Biochemist: The starting design is a nanobody against RP497, an uncharacterized HTH-type transcriptional regulator from Rickettsia prowazekii.

Nanobody: EVQLVESGGGVVQPGGSLRLSCAASGFLFRVSPMYWYRQAAGIERELIASILGKGITKYVDSVKGRFTISRDNSENTMYLQMNSLRAEDTGLYYCARRDLSSSSSYYYGPGAPFYWGQGTLVTVSS

Target: MGRKNDIIQKIDSFIGQKIYSLRLAKGLSRQQLAEVIDVTHQQLQKYEKAINRISVGRLVLIAEALDRNIDYFFEGLEEANKPQPVHTQHQRMCIEVSRNFMKINSTEEQQAINNLVKCLAGKEKLKTNV

Backbone model:
Amino acid sequence: MGRKNDIIQKIDSFIGQKIYSLRLAKGLSRQQLAEVIDVTHQQLQKYEKAINRISVGRLVLIAEALDRNIDYFFEGLEEANKPQPVHTQHQRMCIEVSRNFMKINSTEEQQAINNLVKCLAGKEKLKTNV
Amino acid sequence: EVQLVESGGGVVQPGGSLRLSCAASGFLFRVSPMYWYRQAAGIERELIASILGKGITKYVDSVKGRFTISRDNSENTMYLQMNSLRAEDTGLYYCARRDLSSSSSYYYGPGAPFYWGQGTLVTVSS
């Protein structure tokens, strides 16, 4: 039996919630994702609810199936446990831009914004537009 | 290294059919979503179909009911069956897989980078 305040148990819950949220964002049922990664839908539910600890190998398969780098499942883990004390104005602006970019649902609009950012950062892509 | 090789393009009459293939290697094909894009002259590449697993498919409206995406995991090959072809279907057809090697979470939206094949040309003309 583990400790009630087990940090690993909190991490497992964080990862499980990330799997659940991403699966819903992709419009997949538990049965659909479970079939792709060769587990039962009950087993996938236990991963999402952190009843069963997920192996790294399983998490890799889930990341592949959900079209995401595995880093996604760990993003925000440090902030969830330890709020950052101070951001510079520049860091705050970077966070805001990224947050707003993620809210854009149109692929064409995201691509246009990213191309503009690349150009302003020193890329020469705007030479061929027009 | 990810490799994608399209084949099966050609010249076909309006109303005709073609079957495109995409041979894939260098990644976990069976569990990965796969995509077909096409590019007509002077236009940006457009997504036309996607597949996850055997039956989780999506299509743009212009090809629904005419095109069928499928895959054979034992051969690491994706297919696009194109029926009732129209002149507007003329273009270079690409299979694609998202590039998941980037560590940046900021690029995992719909605009994330892709690995592309070389493309296979489909010409629909009388």
């Amino acid at each position: 039996m583990g400790r009630k305040n087990d940090i690993i148990q909190k991490i497992d819950s964080f990862i499980g919630q990330k799997i659940y949220s991403l699966r819903l964002a992709k419009g997949l049922s538990r049965q659909q994702l479970a079939e792709v990664i060769d587990v039962t839908h009950q087993q996938l539910q236990k991963y999402e609810k952190a009843i069963n600890r997920i192996s790294v190998g399983r998490l890799v398969l889930i990341a592949e199936a959900l079209d995401r780098n595995i880093d996604y499942f760990f993003e925000g883990l440090e902030e969830a446990n330890k709020p950052q004390p101070v951001h510079t104005q520049h860091q705050r602006m970077c966070i805001e831009v990224s947050r707003n970019f993620m809210k854009i649902n149109s692929t064409e609009e995201q691509q246009a914004i990213n191309n503009l950012v690349k150009c302003l950062a020193g890329k020469e892509k705007l030479k061929t537009n027009v | 290294e990810v490799q994608l090789v399209e084949s099966g393009g050609g010249v076909v009459q309006p109303g005709g059919s073609l079957r495109l293939s995409c041979a894939a290697s260098g990644f976990l094909f069976r569990v990965s979503p796969m995509y077909w894009y096409r590019q007509a002259a002077g236009i940006e590449r457009e997504l036309i179909a996607s597949i996850l697993g055997k039956g989780i498919t999506k299509y743009v409206d212009s090809v629904k009911g005419r095109f069928t995406i499928s895959r054979d995991n034992s051969e690491n090959t994706m297919y696009l069956q194109m029926n009732s072809l129209r002149a507007e279907d003329t273009g270079l057809y690409y299979c694609a897989r998202r590039d998941l090697s980037s560590s940046s979470s900021y690029y995992y939206g719909p605009g994330a980078p892709f690995y592309w094949g070389q493309g296979t040309l489909v010409t629909v003309s009388s």

How does it sit, numbering each chain sequentially rather than by antibody convention?

Structural biologist: All structures and binding effects here are computed, not measured. The binder's Leu52 and Ile56 lie against target Leu28. Its Leu28, Val31, Ser32 and Arg97 surround target Glu64, while its Pro33, Tyr35, Arg98 and Leu100 meet target Asp67.

Biochemist: Take p.Pro110Asp in the binder's CDR3, where proline grazes target Asn105. What happens to binding?

Structural biologist: Predicted binding stays put. Aspartate forms a salt bridge with target Lys26, and the loop adds contacts with target Glu75 and Met102, apparently without net benefit. The start remains the working design.

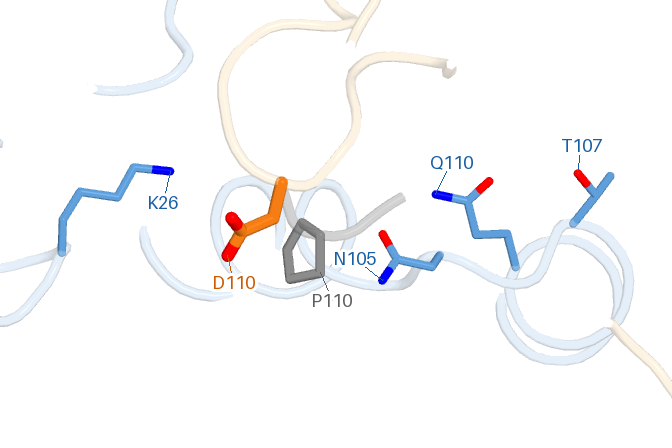
The p.Pro110Asp site, with the old side chain gray, the new one orange, and target Lys26, Asn105, Thr107 and Gln110 blue. Throughout, dashed lines are the polar contacts of just the one model drawn; the discussion ignores those that don't recur across predictions.

Biochemist: CDR2's Gly53 and CDR3's Ser101 brush target Val36 and Asn69, respectively. How would p.Gly53Trp with p.Ser101Gln change the interaction?

Structural biologist: It is predicted to weaken greatly, and the mutant cannot be placed reliably. Tryptophan may crowd a site suited to glycine, but either edit could be responsible.

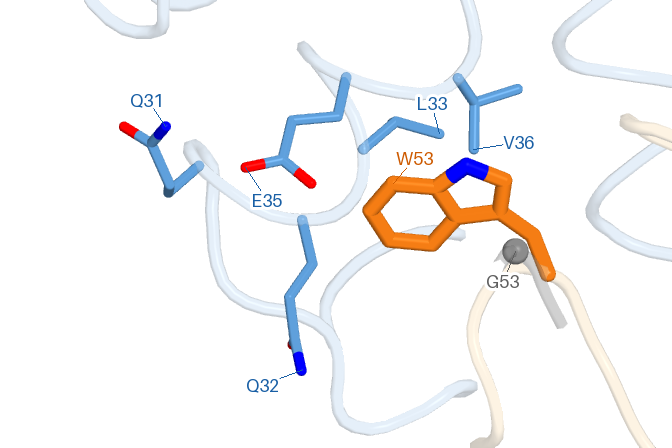
The p.Gly53Trp site with target Gln32, Glu35 and Val36.

Biochemist: Is p.Gly111Tyr likely to hurt? That CDR3 glycine has no stable target contact.

Structural biologist: No, modelled binding stays about the same. Tyrosine reaches target Ala121 and the pose shifts, bringing binder Arg98 near target Lys125. Repulsion between those positive charges may offset the added packing.

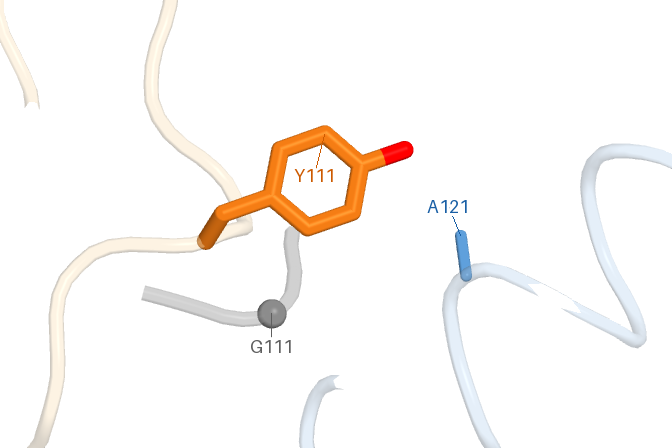
The p.Gly111Tyr site with target Ala121, the old binder overlaid on the new pose.

Biochemist: CDR3's Leu100 rests against target Glu64, Asp67 and Arg68, and its backbone hydrogen-bonds to Asn69. What happens with p.Leu100Tyr?

Structural biologist: Predicted binding decreases. Tyrosine keeps those contacts and adds a hydrogen bond to Asp67, but binder Leu28 leaves target Glu64. The larger ring may fit only at the expense of neighbouring packing.

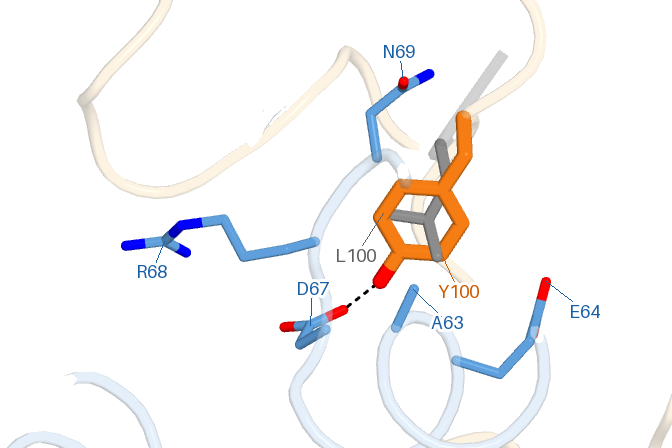
The p.Leu100Tyr site with target Glu64, Asp67, Arg68 and Asn69.

Biochemist: CDR1's Val31 touches target Leu61 and Glu64, and CDR2's Ile56 touches target Leu28 and Gln32. How would p.Val31Phe with p.Ile56Met affect the interaction?

Structural biologist: It is expected to weaken sharply, and no trustworthy pose emerges. These patches may need compact, branched side chains, though the two effects cannot be separated.

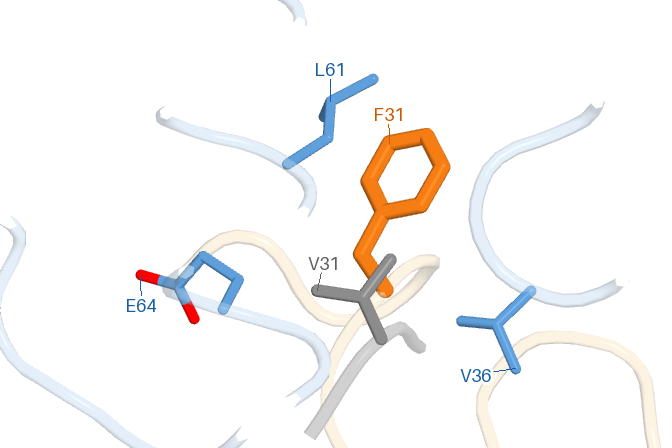
The p.Val31Phe site with target Val36, Leu61 and Glu64.

Biochemist: CDR1's Pro33 sits against target Ala65 and Asp67. Is p.Pro33Met likely to hurt?

Structural biologist: Yes, the prediction is worse. Methionine keeps only Asp67, the pose shifts, and binder Leu28 and Val31 lose packing. Proline's rigid ring probably helps hold CDR1 against the target helix.

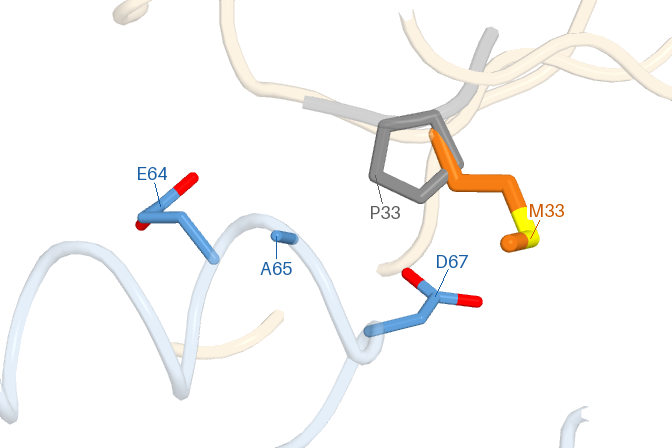
The p.Pro33Met site with target Glu64, Ala65 and Asp67.

Biochemist: Neither CDR2's Gly55 nor CDR3's Ser105 touches the target consistently. What happens with p.Gly55Ser plus p.Ser105Arg?

Structural biologist: Predicted binding increases slightly, and this mutant becomes the working design. Ser55 stays out of contact, while Arg105 forms a salt bridge with target Glu75. Charge pairing is a plausible reason, but neither edit is assessed alone.

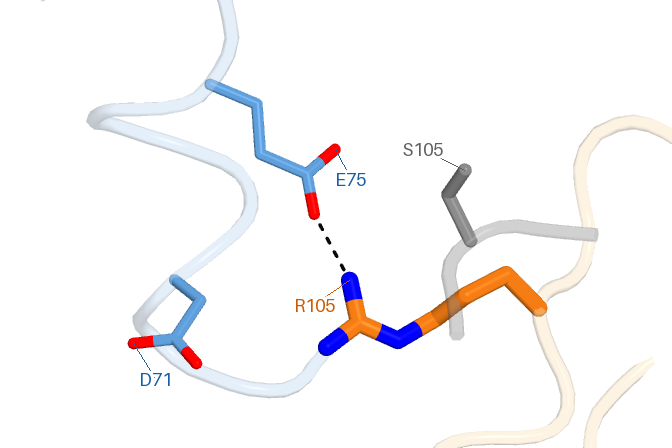
The p.Ser105Arg site with target Asp71 and Glu75, the old binder overlaid on the new pose.

Biochemist: How would p.Pro33Gln change the interaction, replacing that same proline beside target Ala65 and Asp67?

Structural biologist: It would weaken it, by the prediction. Glutamine only skims the surface, the binder shifts, and its Leu28 loses target Glu64. Both flexible replacements fare poorly, polar or not, suggesting that proline's shape matters.

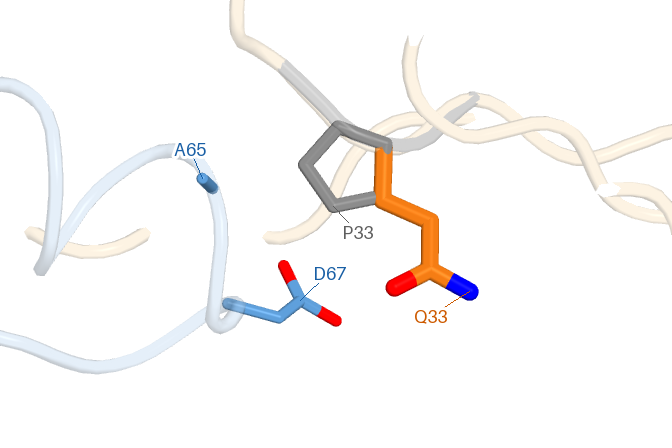
The p.Pro33Gln site with target Ala65 and Asp67, the old binder overlaid on the new pose.

Biochemist: CDR3's Ala112 makes no lasting target contact. Is p.Ala112Gly likely to hurt?

Structural biologist: No, it is predicted to help slightly, and it joins the working design. The pose shifts, but glycine has no steady partner either, so contacts don't explain the gain.

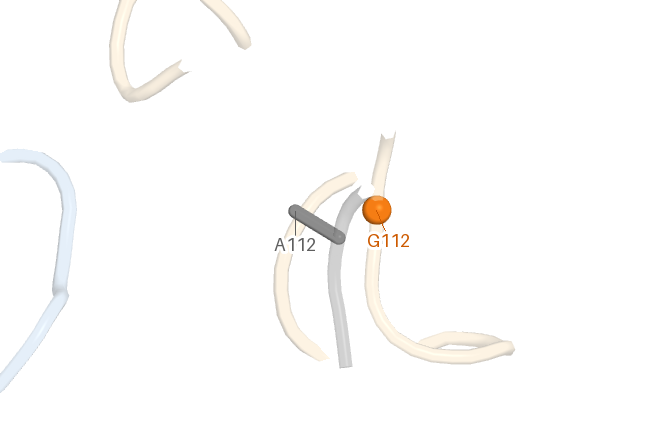
The p.Ala112Gly site, with no target residue near enough to draw.

Biochemist: In this pose, binder Ser102 grazes target Asn69, and binder Arg105 has no stable partner. What happens with p.Ser102Tyr plus p.Arg105Ser?

Structural biologist: Computed binding is about level, so neither is kept. Tyr102 and Ser105 hydrogen-bond through their backbones to target Asn69 and Glu75, respectively. Such bonds need no particular side chain, which may explain the tolerance.

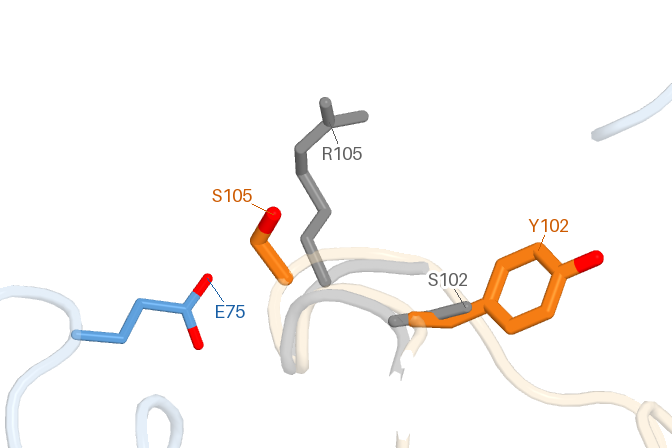
The p.Ser102Tyr and p.Arg105Ser sites with target Glu75, the old binder overlaid on the new pose.

Biochemist: In CDR3, Arg97 forms a salt bridge with target Glu64, while Phe114 has no regular target contact. How would p.Arg97His with p.Phe114Ile change things?

Structural biologist: The modelled interaction is far weaker. Histidine hardly reaches Glu64, Ile114 stays out of contact, and binder Arg30 and Arg98 lose contacts too. A shorter, mostly neutral side chain may leave Glu64's charge unpaired, although Ile114 could also disturb the loop.

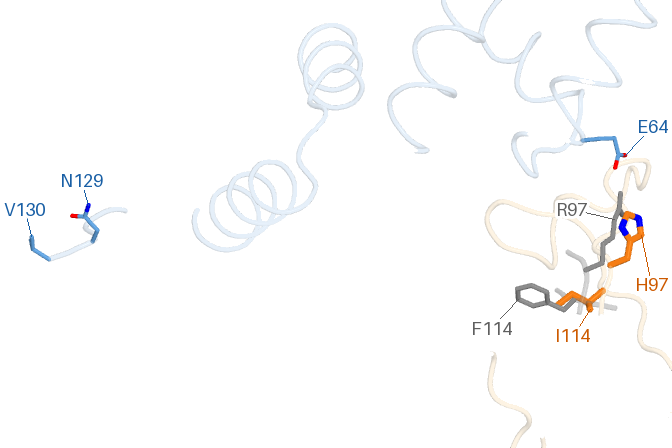
The p.Arg97His and p.Phe114Ile sites with target Glu64, Asn129 and Val130.

Biochemist: CDR1's Leu28 leans on target Glu64, and binder Gly111 still lacks a partner. Is p.Leu28Arg with p.Gly111Ser likely to hurt?

Structural biologist: No, it is predicted to help, and both enter the working design. Arg28 keeps the packing and adds a salt bridge to Glu64, which loses its contacts with binder Val31, Ser32 and Arg97. Ser111 touches nothing consistently. Arginine's long stem and charged tip may suit this glutamate, though serine could contribute indirectly.

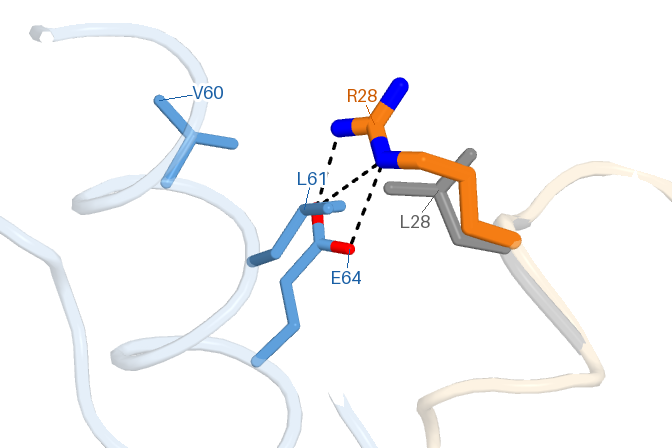
The p.Leu28Arg site with target Val60, Leu61 and Glu64, the old binder overlaid on the new pose.

Biochemist: CDR3's Ser103 and Ser104 now hydrogen-bond to target Asp71, with Ser104 also meeting target Asn69 and Tyr72. What happens with p.Ser103His plus p.Ser104Asn?

Structural biologist: Expected binding hardly moves. His103 keeps the bond to Asp71, while Asn104 disengages. New hydrogen bonds from binder Lys58 and Tyr106 may compensate. The serines stay.

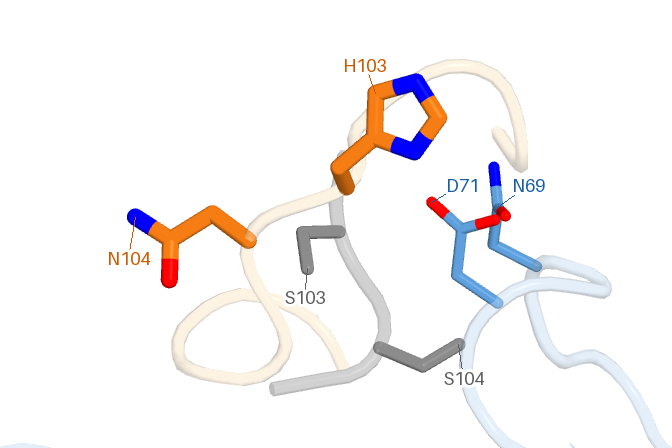
The p.Ser103His and p.Ser104Asn sites with target Asn69 and Asp71, the old binder overlaid on the new pose.

Biochemist: How would p.Ser103Asn alone change the interaction, given that serine's bond to target Asp71?

Structural biologist: Little change is predicted, and it isn't kept. Asparagine loses the bond and merely brushes target Glu75. The pose shifts, and a salt bridge from binder Asp99 to target Lys127 may make up the difference.

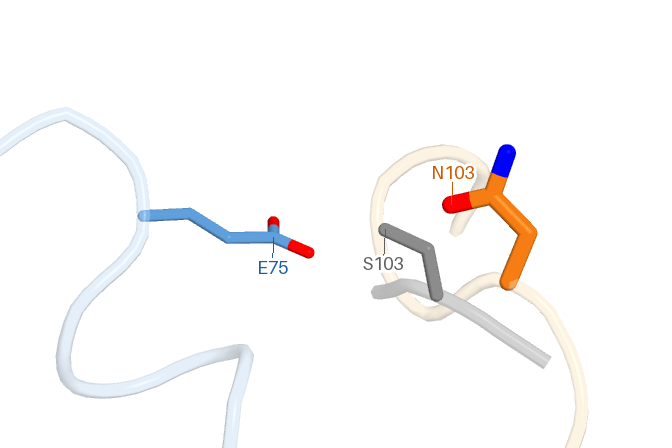
The p.Ser103Asn site with target Glu75, the old binder overlaid on the new pose.

Biochemist: CDR3's Tyr106 has no persistent target contact. Is p.Tyr106Gln likely to hurt?

Structural biologist: No, computed binding is much the same, probably because glutamine doesn't engage the target either. The working design is unchanged.

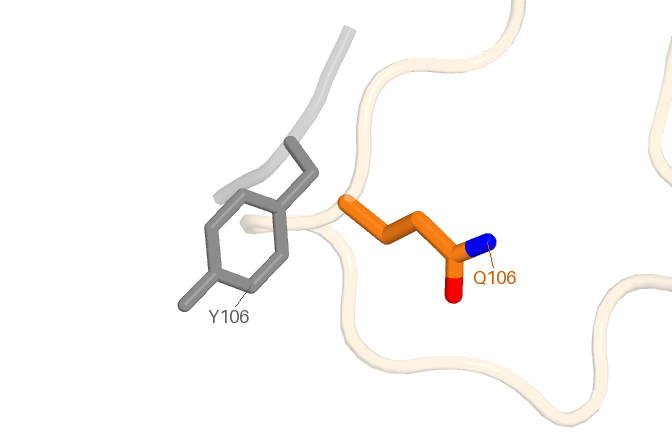
The p.Tyr106Gln site, with no target residue near enough to draw.

Biochemist: Binder Arg28 pairs with target Glu64, and binder Arg30 hydrogen-bonds to the backbone of target Val36. What happens with p.Arg28Leu plus p.Arg30Lys?

Structural biologist: Predicted binding decreases. Leucine touches Glu64 without a salt bridge, and lysine loses the backbone bond. Binder Val31, Ser32 and Arg97 return to Glu64, but apparently don't compensate. Either edit may contribute.

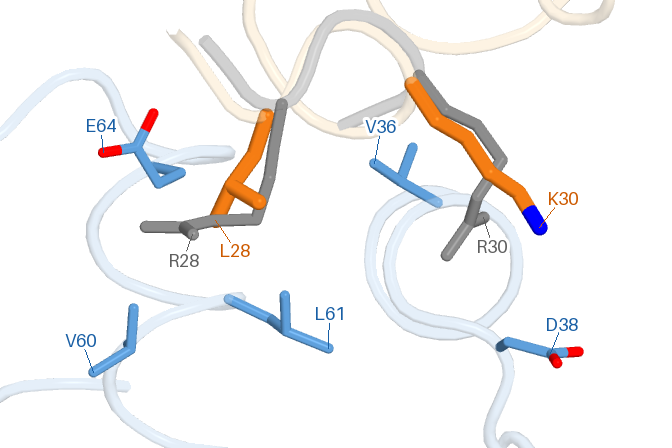
The p.Arg28Leu and p.Arg30Lys sites with target Val36, Asp38, Leu61 and Glu64.

Biochemist: How would p.Arg28Leu with p.Tyr107Ser change the interaction? The arginine holds target Glu64, and the CDR3 tyrosine lies against target Met102.

Structural biologist: It is expected to weaken. Leucine again gives up the salt bridge, and serine loses Met102. Both mutants that revert Arg28 fare worse, which suggests it matters, though neither isolates it.

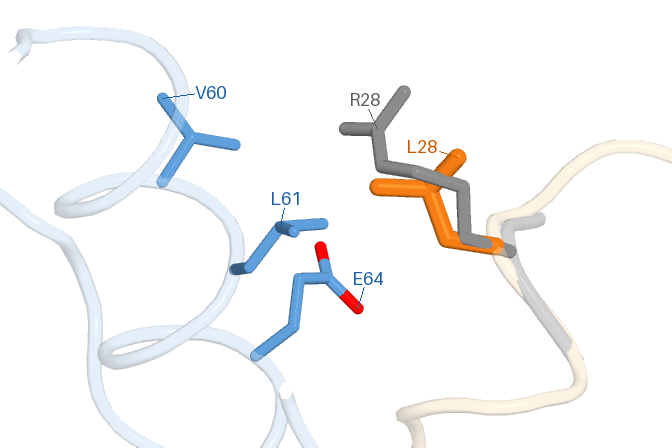
The p.Arg28Leu site with target Val60, Leu61 and Glu64.

Biochemist: Which design comes out best overall?

Structural biologist: The working design carrying p.Leu28Arg, p.Gly55Ser, p.Ser105Arg, p.Gly111Ser and p.Ala112Gly. Its predicted binding is far better than the start's, with moderate confidence in the interface.

Its sequence: EVQLVESGGGVVQPGGSLRLSCAASGFRFRVSPMYWYRQAAGIERELIASILGKSITKYVDSVKGRFTISRDNSENTMYLQMNSLRAEDTGLYYCARRDLSSSSRYYYGPSGPFYWGQGTLVTVSS

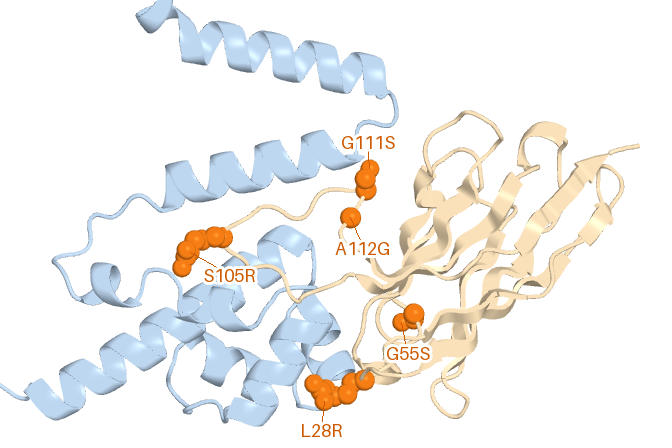
The whole final complex, with the target pale blue, the binder pale orange and side chains that differ from the start as orange spheres.

Biochemist: What does this target want from a binder?

Structural biologist: The predictions favor arginines facing its acidic residues: binder Arg28 at target Glu64, and binder Arg98, alongside Tyr35's hydrogen bond, at target Asp67. They support keeping binder Arg30 and Arg97 too, though each is only replaced alongside another edit.

Around those charges, they favor modest hydrophobic side chains: binder Val31 on target Leu61, rigid Pro33 on target Ala65 and Asp67, Leu52 and Ile56 on target Leu28, and Leu100 by target Glu64 and Arg68. Binder positions 102 to 106, near target Asp71 and Glu75, tolerate several polar side chains.

They disfavor flexible replacements for binder Pro33, tyrosine at 100 and, less certainly, large aromatics at 31 or 53. Extra peripheral contacts often bring no predicted gain, so the fit around target Glu64 and Asp67 comes first.